User: How can a binder grip a site where greasy side chains lie along an exposed loop and a neighbouring helix, with charged residues all around? The target is a DUF6894 family protein from Hyphomicrobiales.

Target sequence: MSRYFFNMVDGISISDPEGREFAGDLDGLRVEAIKDARQLISDAARSGSDISDRRFEICDEQGRLVLIVNFTEALDPEPQRPAVAAVHRR

Starting minibinder, 92 residues: MRRRLEEVLERRLERLERRLSRIDPELAEEFARRMFGRLFEYFLERNNADDEEEALREFQRYLSDNFVLLAAMVIRAIRRHRERKRKEEEKQ

Modelled complex:
């Protein structure tokens, strides 16, 4: 279990004041970031602003960058889930 | 355009105030201070600290252009903090 800070960047870094505890892997963290970015993009669009050129720079408690998520990834209709493994067995 | 943005800001501020009265007004001020305090330093560095008046104008313009977004980030951070504290109380 670690805490991650979803800092929003557009030339300047807007610090996440609380962070978020998260126990999953980086794929799951990426999914969370895309959800947050969609929410922010939606809120900004209602106010007439386009923030799709921004990104999250996600840092751990030591301030180390662990993941970058561009907001354009939240607009892309391309599937974001990993392919479900075919565990058929027979 | 400005009138619509100001209306949205007023709605968000009212919702924030209601949530703050339930949680902790000092916490909301601290979260806002963490987010906004580094912005002015950025604009000073961008202007090489030579023109504080221009840095202040750019900072104020940035806040005006982005206030709804920044307010949304603060509100979400406060919700997350409250949920975390509730879970900690259940463990005690």
């Amino acid at each position: 279990m670690s805490r991650y800070f979803f800092n929003m960047v557009d030339g300047i870094s807007i610090s996440d004041p609380e962070g978020r505890e998260f126990a999953g892997d980086l794929d799951g963290l990426r999914v969370e970031a895309i959800k947050d970015a969609r929410q922010l993009i939606s809120d900004a669009a209602r106010s007439g602003s386009d923030i799709s050129d921004r990104r999250f720079e996600i840092c751990d408690e030591q301030g180390r960058l662990v993941l970058i998520v561009n907001f354009t990834e939240a607009l892309d209709p391309e599937p974001q889930r990993p392919a479900v493994a075919a565990v058929h067995r027979r | 355009m400005r009138r619509r943005l100001e209306e949205v800001l007023e709605r968000r501020l009212e919702r924030l105030e209601r949530r703050l009265s339930r949680i902790d007004p000092e916490l909301a001020e601290e979260f806002a201070r963490r987010m906004f305090g580094r912005l002015f330093e950025y604009f000073l560095e961008r202007n090489n600290a030579d023109d504080e008046e221009e840095a202040l104008r750019e900072f104020q313009r940035y806040l005006s252009d982005n206030f709804v977004l920044l307010a949304a980030m603060v509100i979400r951070a406060i919700r997350r903090h409250r949920e975390r504290k509730r879970k900690e109380e259940e463990k005690q």

Expert: It has to cover the nonpolar surface while accommodating the charges and the loop's polar backbone. The starting binder lays its second and third helices against the target loop from G11 to E18, with the third also reaching target M8, L40 and I51. Every structure and effect discussed here is predicted, and none is measured.

User: How does Y62F affect recognition of the target?

Expert: Predicted recognition suffers greatly. Binder Y62, on helix 3, rests against target I12 and I14, and with phenylalanine the binder has no reliable placement. Only the hydroxyl is removed, which suggests that it matters, though those nonpolar contacts don't show why.

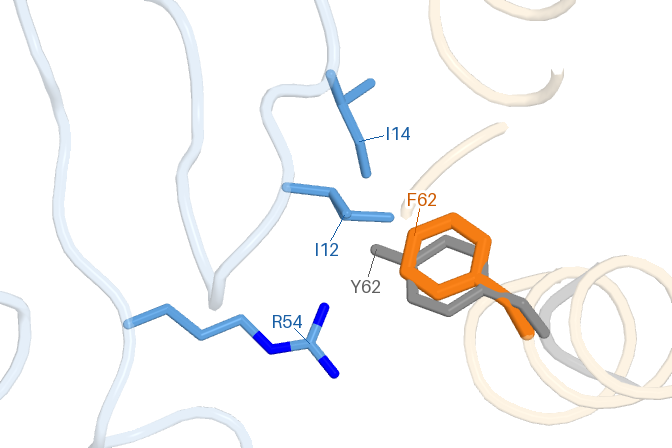
Y62F near target I12, I14 and R54, with the old side chain gray, the new one orange and target residues blue. These views use one predicted model apiece and draw its polar contacts as dashes; some don't hold up in repeat predictions, and the text doesn't count them.

User: Does R34P weaken the interaction?

Expert: Yes, severely, in the prediction. Binder R34, on helix 2, touches target P17 and hydrogen-bonds to its backbone. The mutant's position is uncertain, plausibly because proline cannot donate that bond and tends to disrupt helices.

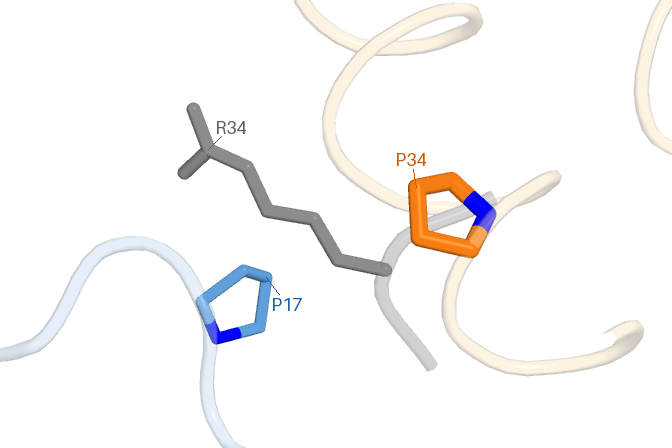
R34P beside target P17.

User: True or false: the A72L mutant and the starting design bind about equally.

Expert: False; it is predicted to bind far worse. Binder A72, on helix 3, only grazes target L40 and D43, and leucine leaves no convincing bound arrangement. There may be too little room for a larger side chain.

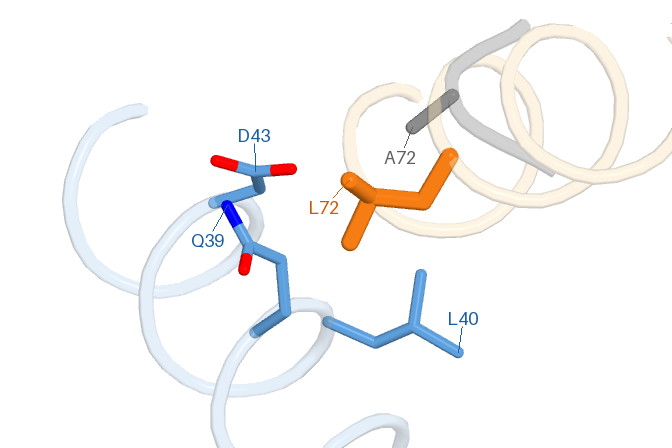
A72L laid onto the earlier design's pose, with target Q39, L40 and D43.

User: What does R84K do to recognition?

Expert: Predicted recognition suffers. Binder R84, late in helix 3, forms a salt bridge with target E18 despite the nearby positive charge of target R3. Lysine keeps the charge, yet the placement becomes unreliable, so arginine's reach or broad hydrogen-bonding tip may count.

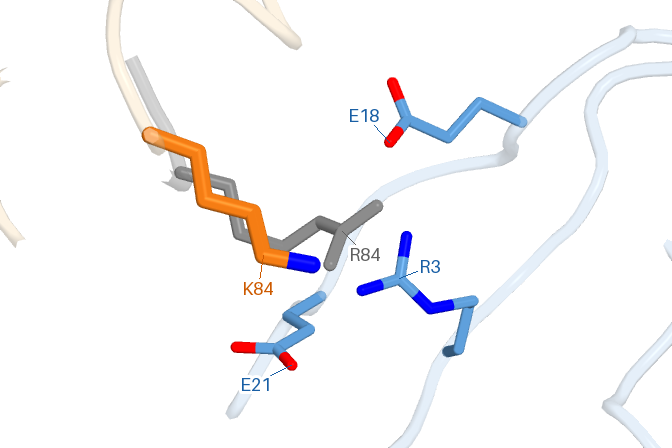
R84K among target R3, E18 and E21.

User: Is the interaction weaker with N66F?

Expert: Yes, it is computed to be far weaker. Binder N66, on helix 3, hydrogen-bonds to target R54. Phenylalanine replaces the amide with a bulky nonpolar ring, which may be why no well-defined complex emerges.

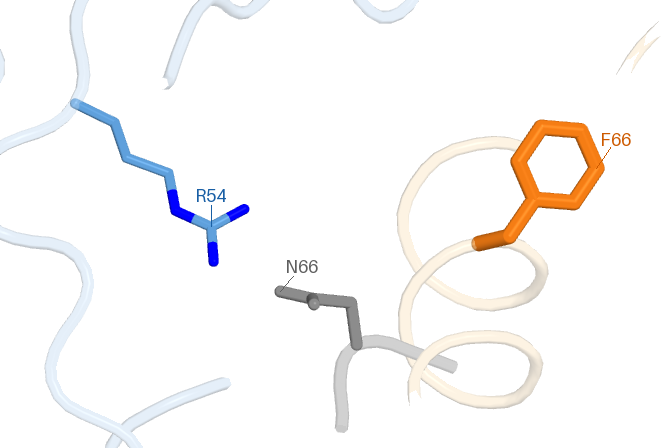
N66F laid onto the earlier design's pose, beside target R54.

User: Claim: Y42Q leaves binding about the same. True or false?

Expert: False; predicted binding is far better. On binder helix 2, Y42 lies against target G11 and I12. Glutamine keeps the I12 contact, touches target S13 and hydrogen-bonds to its backbone. That bond probably helps fix the binder on the loop, even though binder L39 loses target I12 and binder L69 loses target L40. This mutant becomes the working design.

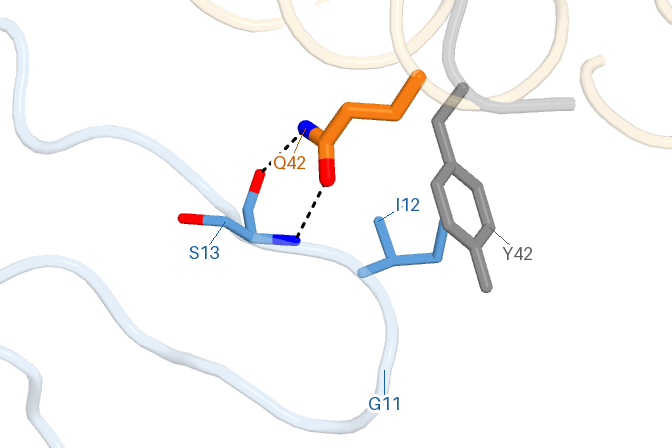
Y42Q alongside target G11, I12 and S13.

User: Could you explain the effect of adding R76K?

Expert: Modelled recognition declines, so arginine stays. Binder R76, on helix 3, pairs with target D36 and leans on L40. Lysine forms salt bridges with target D36 and D43 and a hydrogen bond to Q39, while binder L69 regains target L40. The contacts don't explain the decline; extra polar links need not mean a better design.

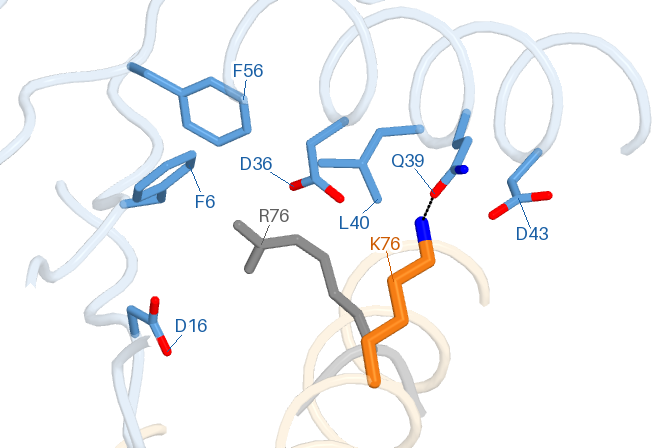
R76K with nearby target residues, including D36, Q39, L40 and D43.

User: Does L69I loosen the interaction?

Expert: No, the predicted interaction tightens. Binder L69, on helix 3, contacts target M8, I14 and I51. Isoleucine keeps M8 and I51 but trades I14 for target A44, and binder R76 gains contact with target F6. Branching nearer the backbone may fit this nonpolar patch better. The working design now carries Y42Q and L69I.

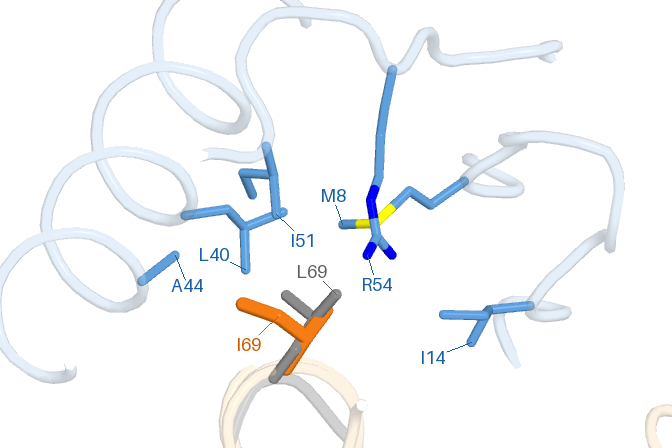
L69I amid target M8, I14, L40, A44, I51 and R54.

User: The R11E mutant binds about as well as the working design: true or false?

Expert: False; it is expected to bind worse. Neither residue at this helix 1 position keeps contact with the target, although binder R76 loses target F6. The charge reversal may act indirectly, but the contacts leave the cause open.

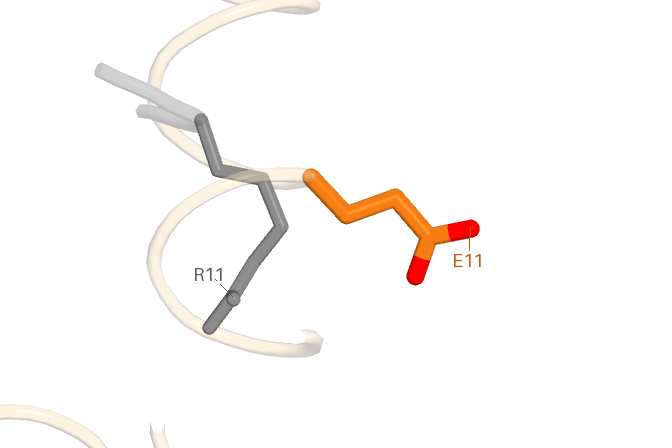
R11E with the old binder laid onto the new pose and no target residue close enough to draw.

User: How does recognition respond to H81R?

Expert: It looks essentially the same in the prediction. Binder H81, on helix 3, touches and hydrogen-bonds to target E18. Arginine also touches E18 and makes a salt bridge instead. Either partner seems to suit this carboxylate, and the working design keeps histidine.

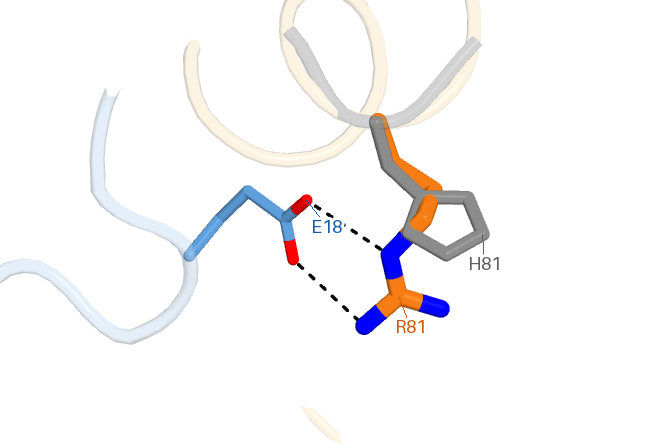
H81R next to target E18.

User: Does Y62H weaken binding?

Expert: Yes, predicted binding drops sharply. Binder Y62 sits against target I12 in the working design, whereas histidine leaves the docking uncertain. Since phenylalanine also fares badly, the position seems to need tyrosine's combination of ring and hydroxyl.

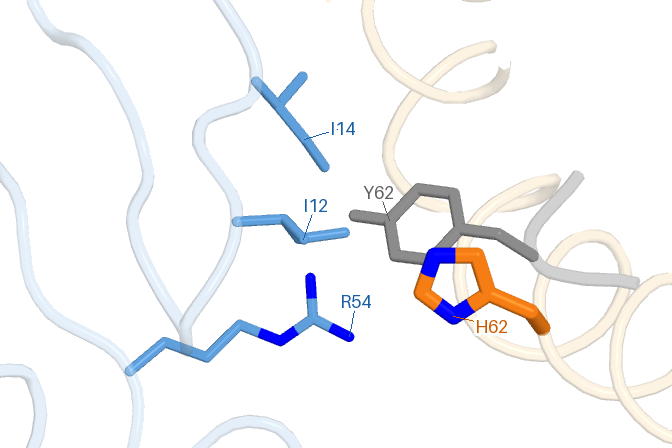
Y62H near target I12, I14 and R54.

User: Suppose I say F43L makes little difference. Is that true?

Expert: No, the mutant is predicted to bind far worse. Binder F43, on helix 2, contacts target I12, while leucine makes no lasting contact. Binder R34, L39 and Y62 gain contacts along the target loop, but binder R76 loses target F6 and a salt bridge to D16. Leucine may be too short to replace the ring, letting the interface shift.

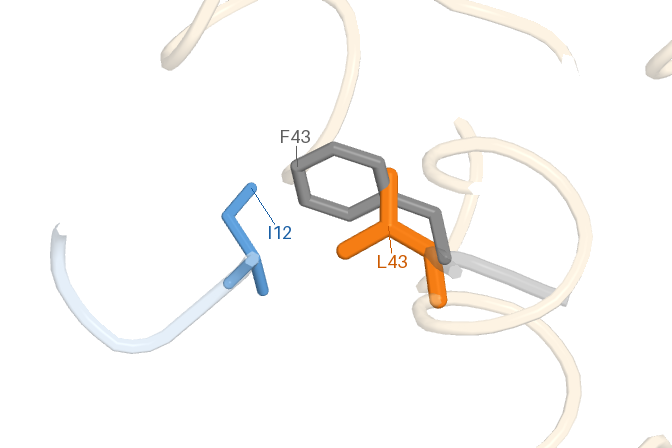
F43L beside target I12.

User: I wonder what N66Y means for recognition.

Expert: It suffers badly in the prediction. Binder N66's hydrogen bond to target R54 gives way to a complex with no dependable arrangement. Tyrosine can form hydrogen bonds yet fares poorly, like phenylalanine, suggesting that the polar group must come on a compact side chain.

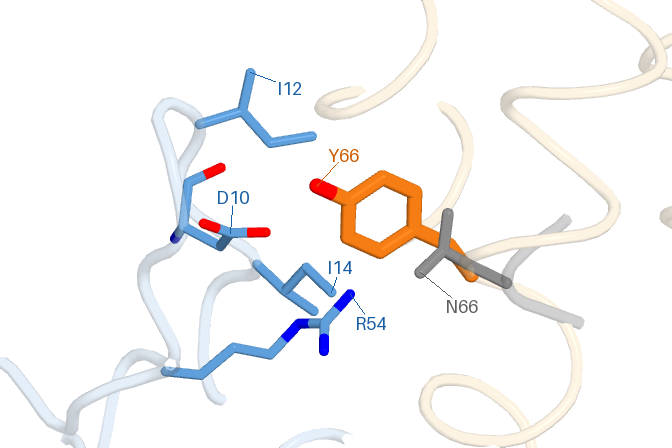
N66Y with target D10, I12, I14 and R54.

User: Does M73F weaken the binder's hold?

Expert: Yes, the modelled hold is weaker. Binder M73, on helix 3, nestles among target M8, I14 and L40. Phenylalanine keeps these and adds target D16, and binder Y62 gains target I14. However, binder R76 leaves target F6, D16 and D36 for Q39 and D43. The rigid ring may displace that arginine where flexible methionine accommodates it.

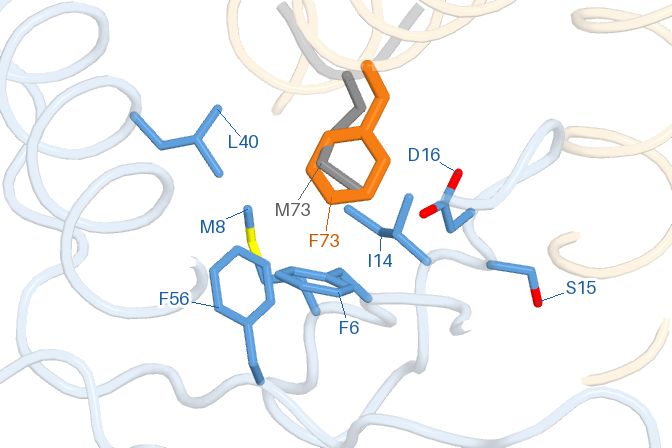
M73F among target residues including F6, M8, I14, D16 and L40.

User: Claim: the R38K mutant and the working design bind about equally.

Expert: True, as predicted here. At this helix 2 position, arginine and lysine both just brush target S15, so the mutation keeps the charge and has little to disturb. The working design retains arginine.

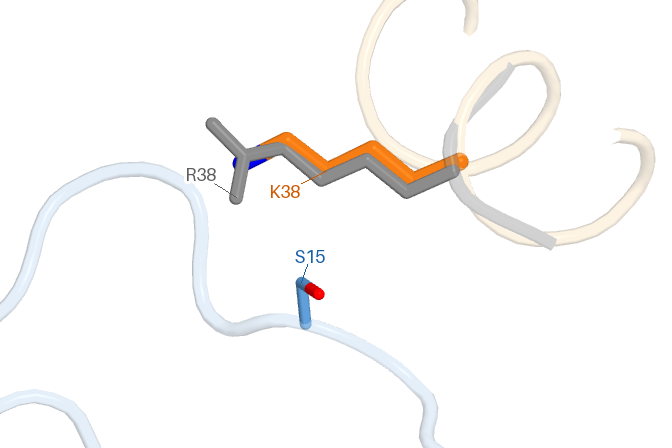
R38K near target S15.

User: What effect does A72E have on recognition?

Expert: Predicted recognition is far worse. Where binder A72 skims target L40 and D43, glutamate presses against D43, bringing negative charges together. Binder R76 loses target F6 and D16, binder L39 moves from target I14 to I12, and binder R34 and Y62 gain loop contacts. Repulsion probably contributes, but neutral leucine also does badly here, so size is the likely shared problem.

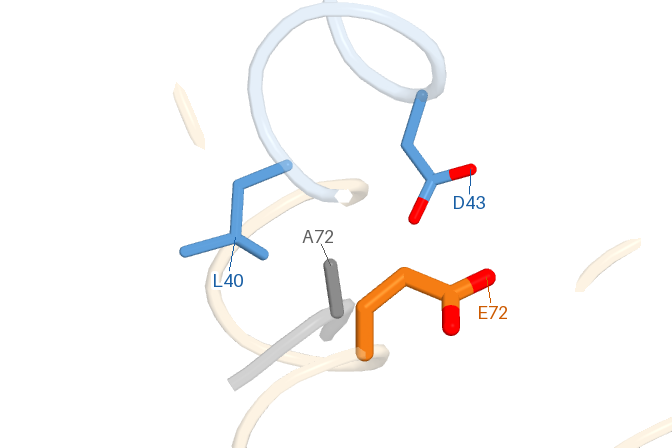
A72E beside target L40 and D43.

User: Is the interaction weakened by R46E?

Expert: Yes, greatly, according to the prediction. Binder R46, on helix 2, lies against target I12, and the mutant cannot be placed with confidence. Glutamate may cover I12 less well or be unwelcome near an acidic loop; this mutation doesn't separate those possibilities.

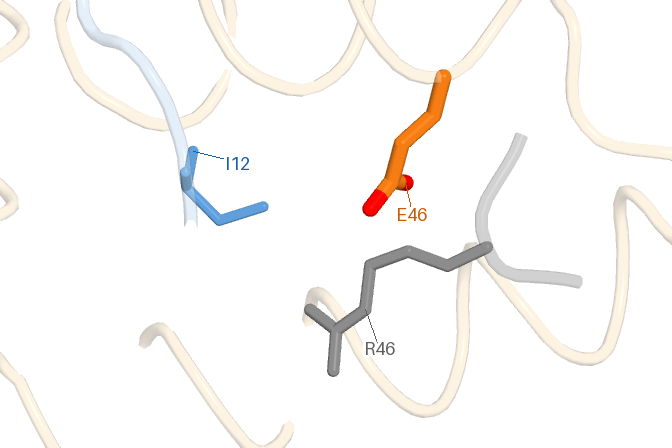
R46E laid onto the earlier design's pose, with target I12.

User: Which design comes out best overall?

Expert: The one carrying Y42Q and L69I. It is predicted to bind far better than the starting design, with a confidently modelled interface.

Its sequence: MRRRLEEVLERRLERLERRLSRIDPELAEEFARRMFGRLFEQFLERNNADDEEEALREFQRYLSDNFVILAAMVIRAIRRHRERKRKEEEKQ

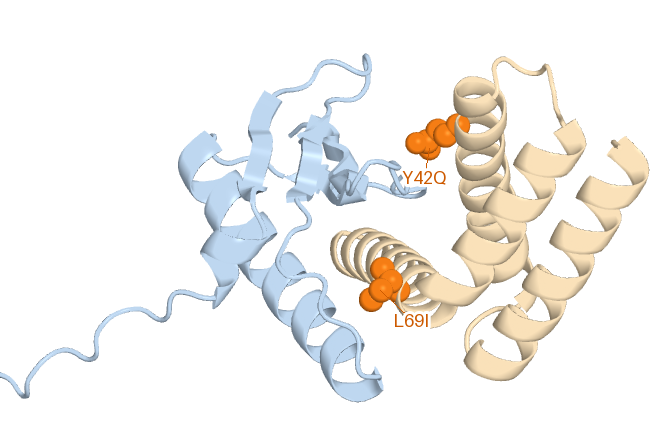
The whole final complex, with the target pale blue, the binder pale orange and the side chains changed by Y42Q and L69I as orange spheres.

User: So what does this target want from a binder?

Expert: The predictions favor a closely fitted nonpolar centre. Binder F43, Y62 and the long side chain of R46 cover target I12, while binder L39 and L70 meet target I14. Branched I69 and flexible M73 on the binder fill the patch around target M8, and binder F31, M35 and A77 surround target P17.

Around that centre they favor well-placed polar groups: glutamine at binder 42 for the backbone of target S13, arginine at 34 for the backbone of target P17, and compact asparagine at 66 for target R54. Arginine is preferred over lysine at binder 76, facing target F6, D16 and D36, and at 84, facing target E18. Binder 81 accepts histidine or arginine, and 38 arginine or lysine.

In the binder, the predictions argue against enlarging A72, putting aromatic rings at 66 or 73, trimming the aromatic side chains at 43 or 62, and placing proline at 34. They also disfavor glutamate at 46, and even at 11, which has no steady contact with the target.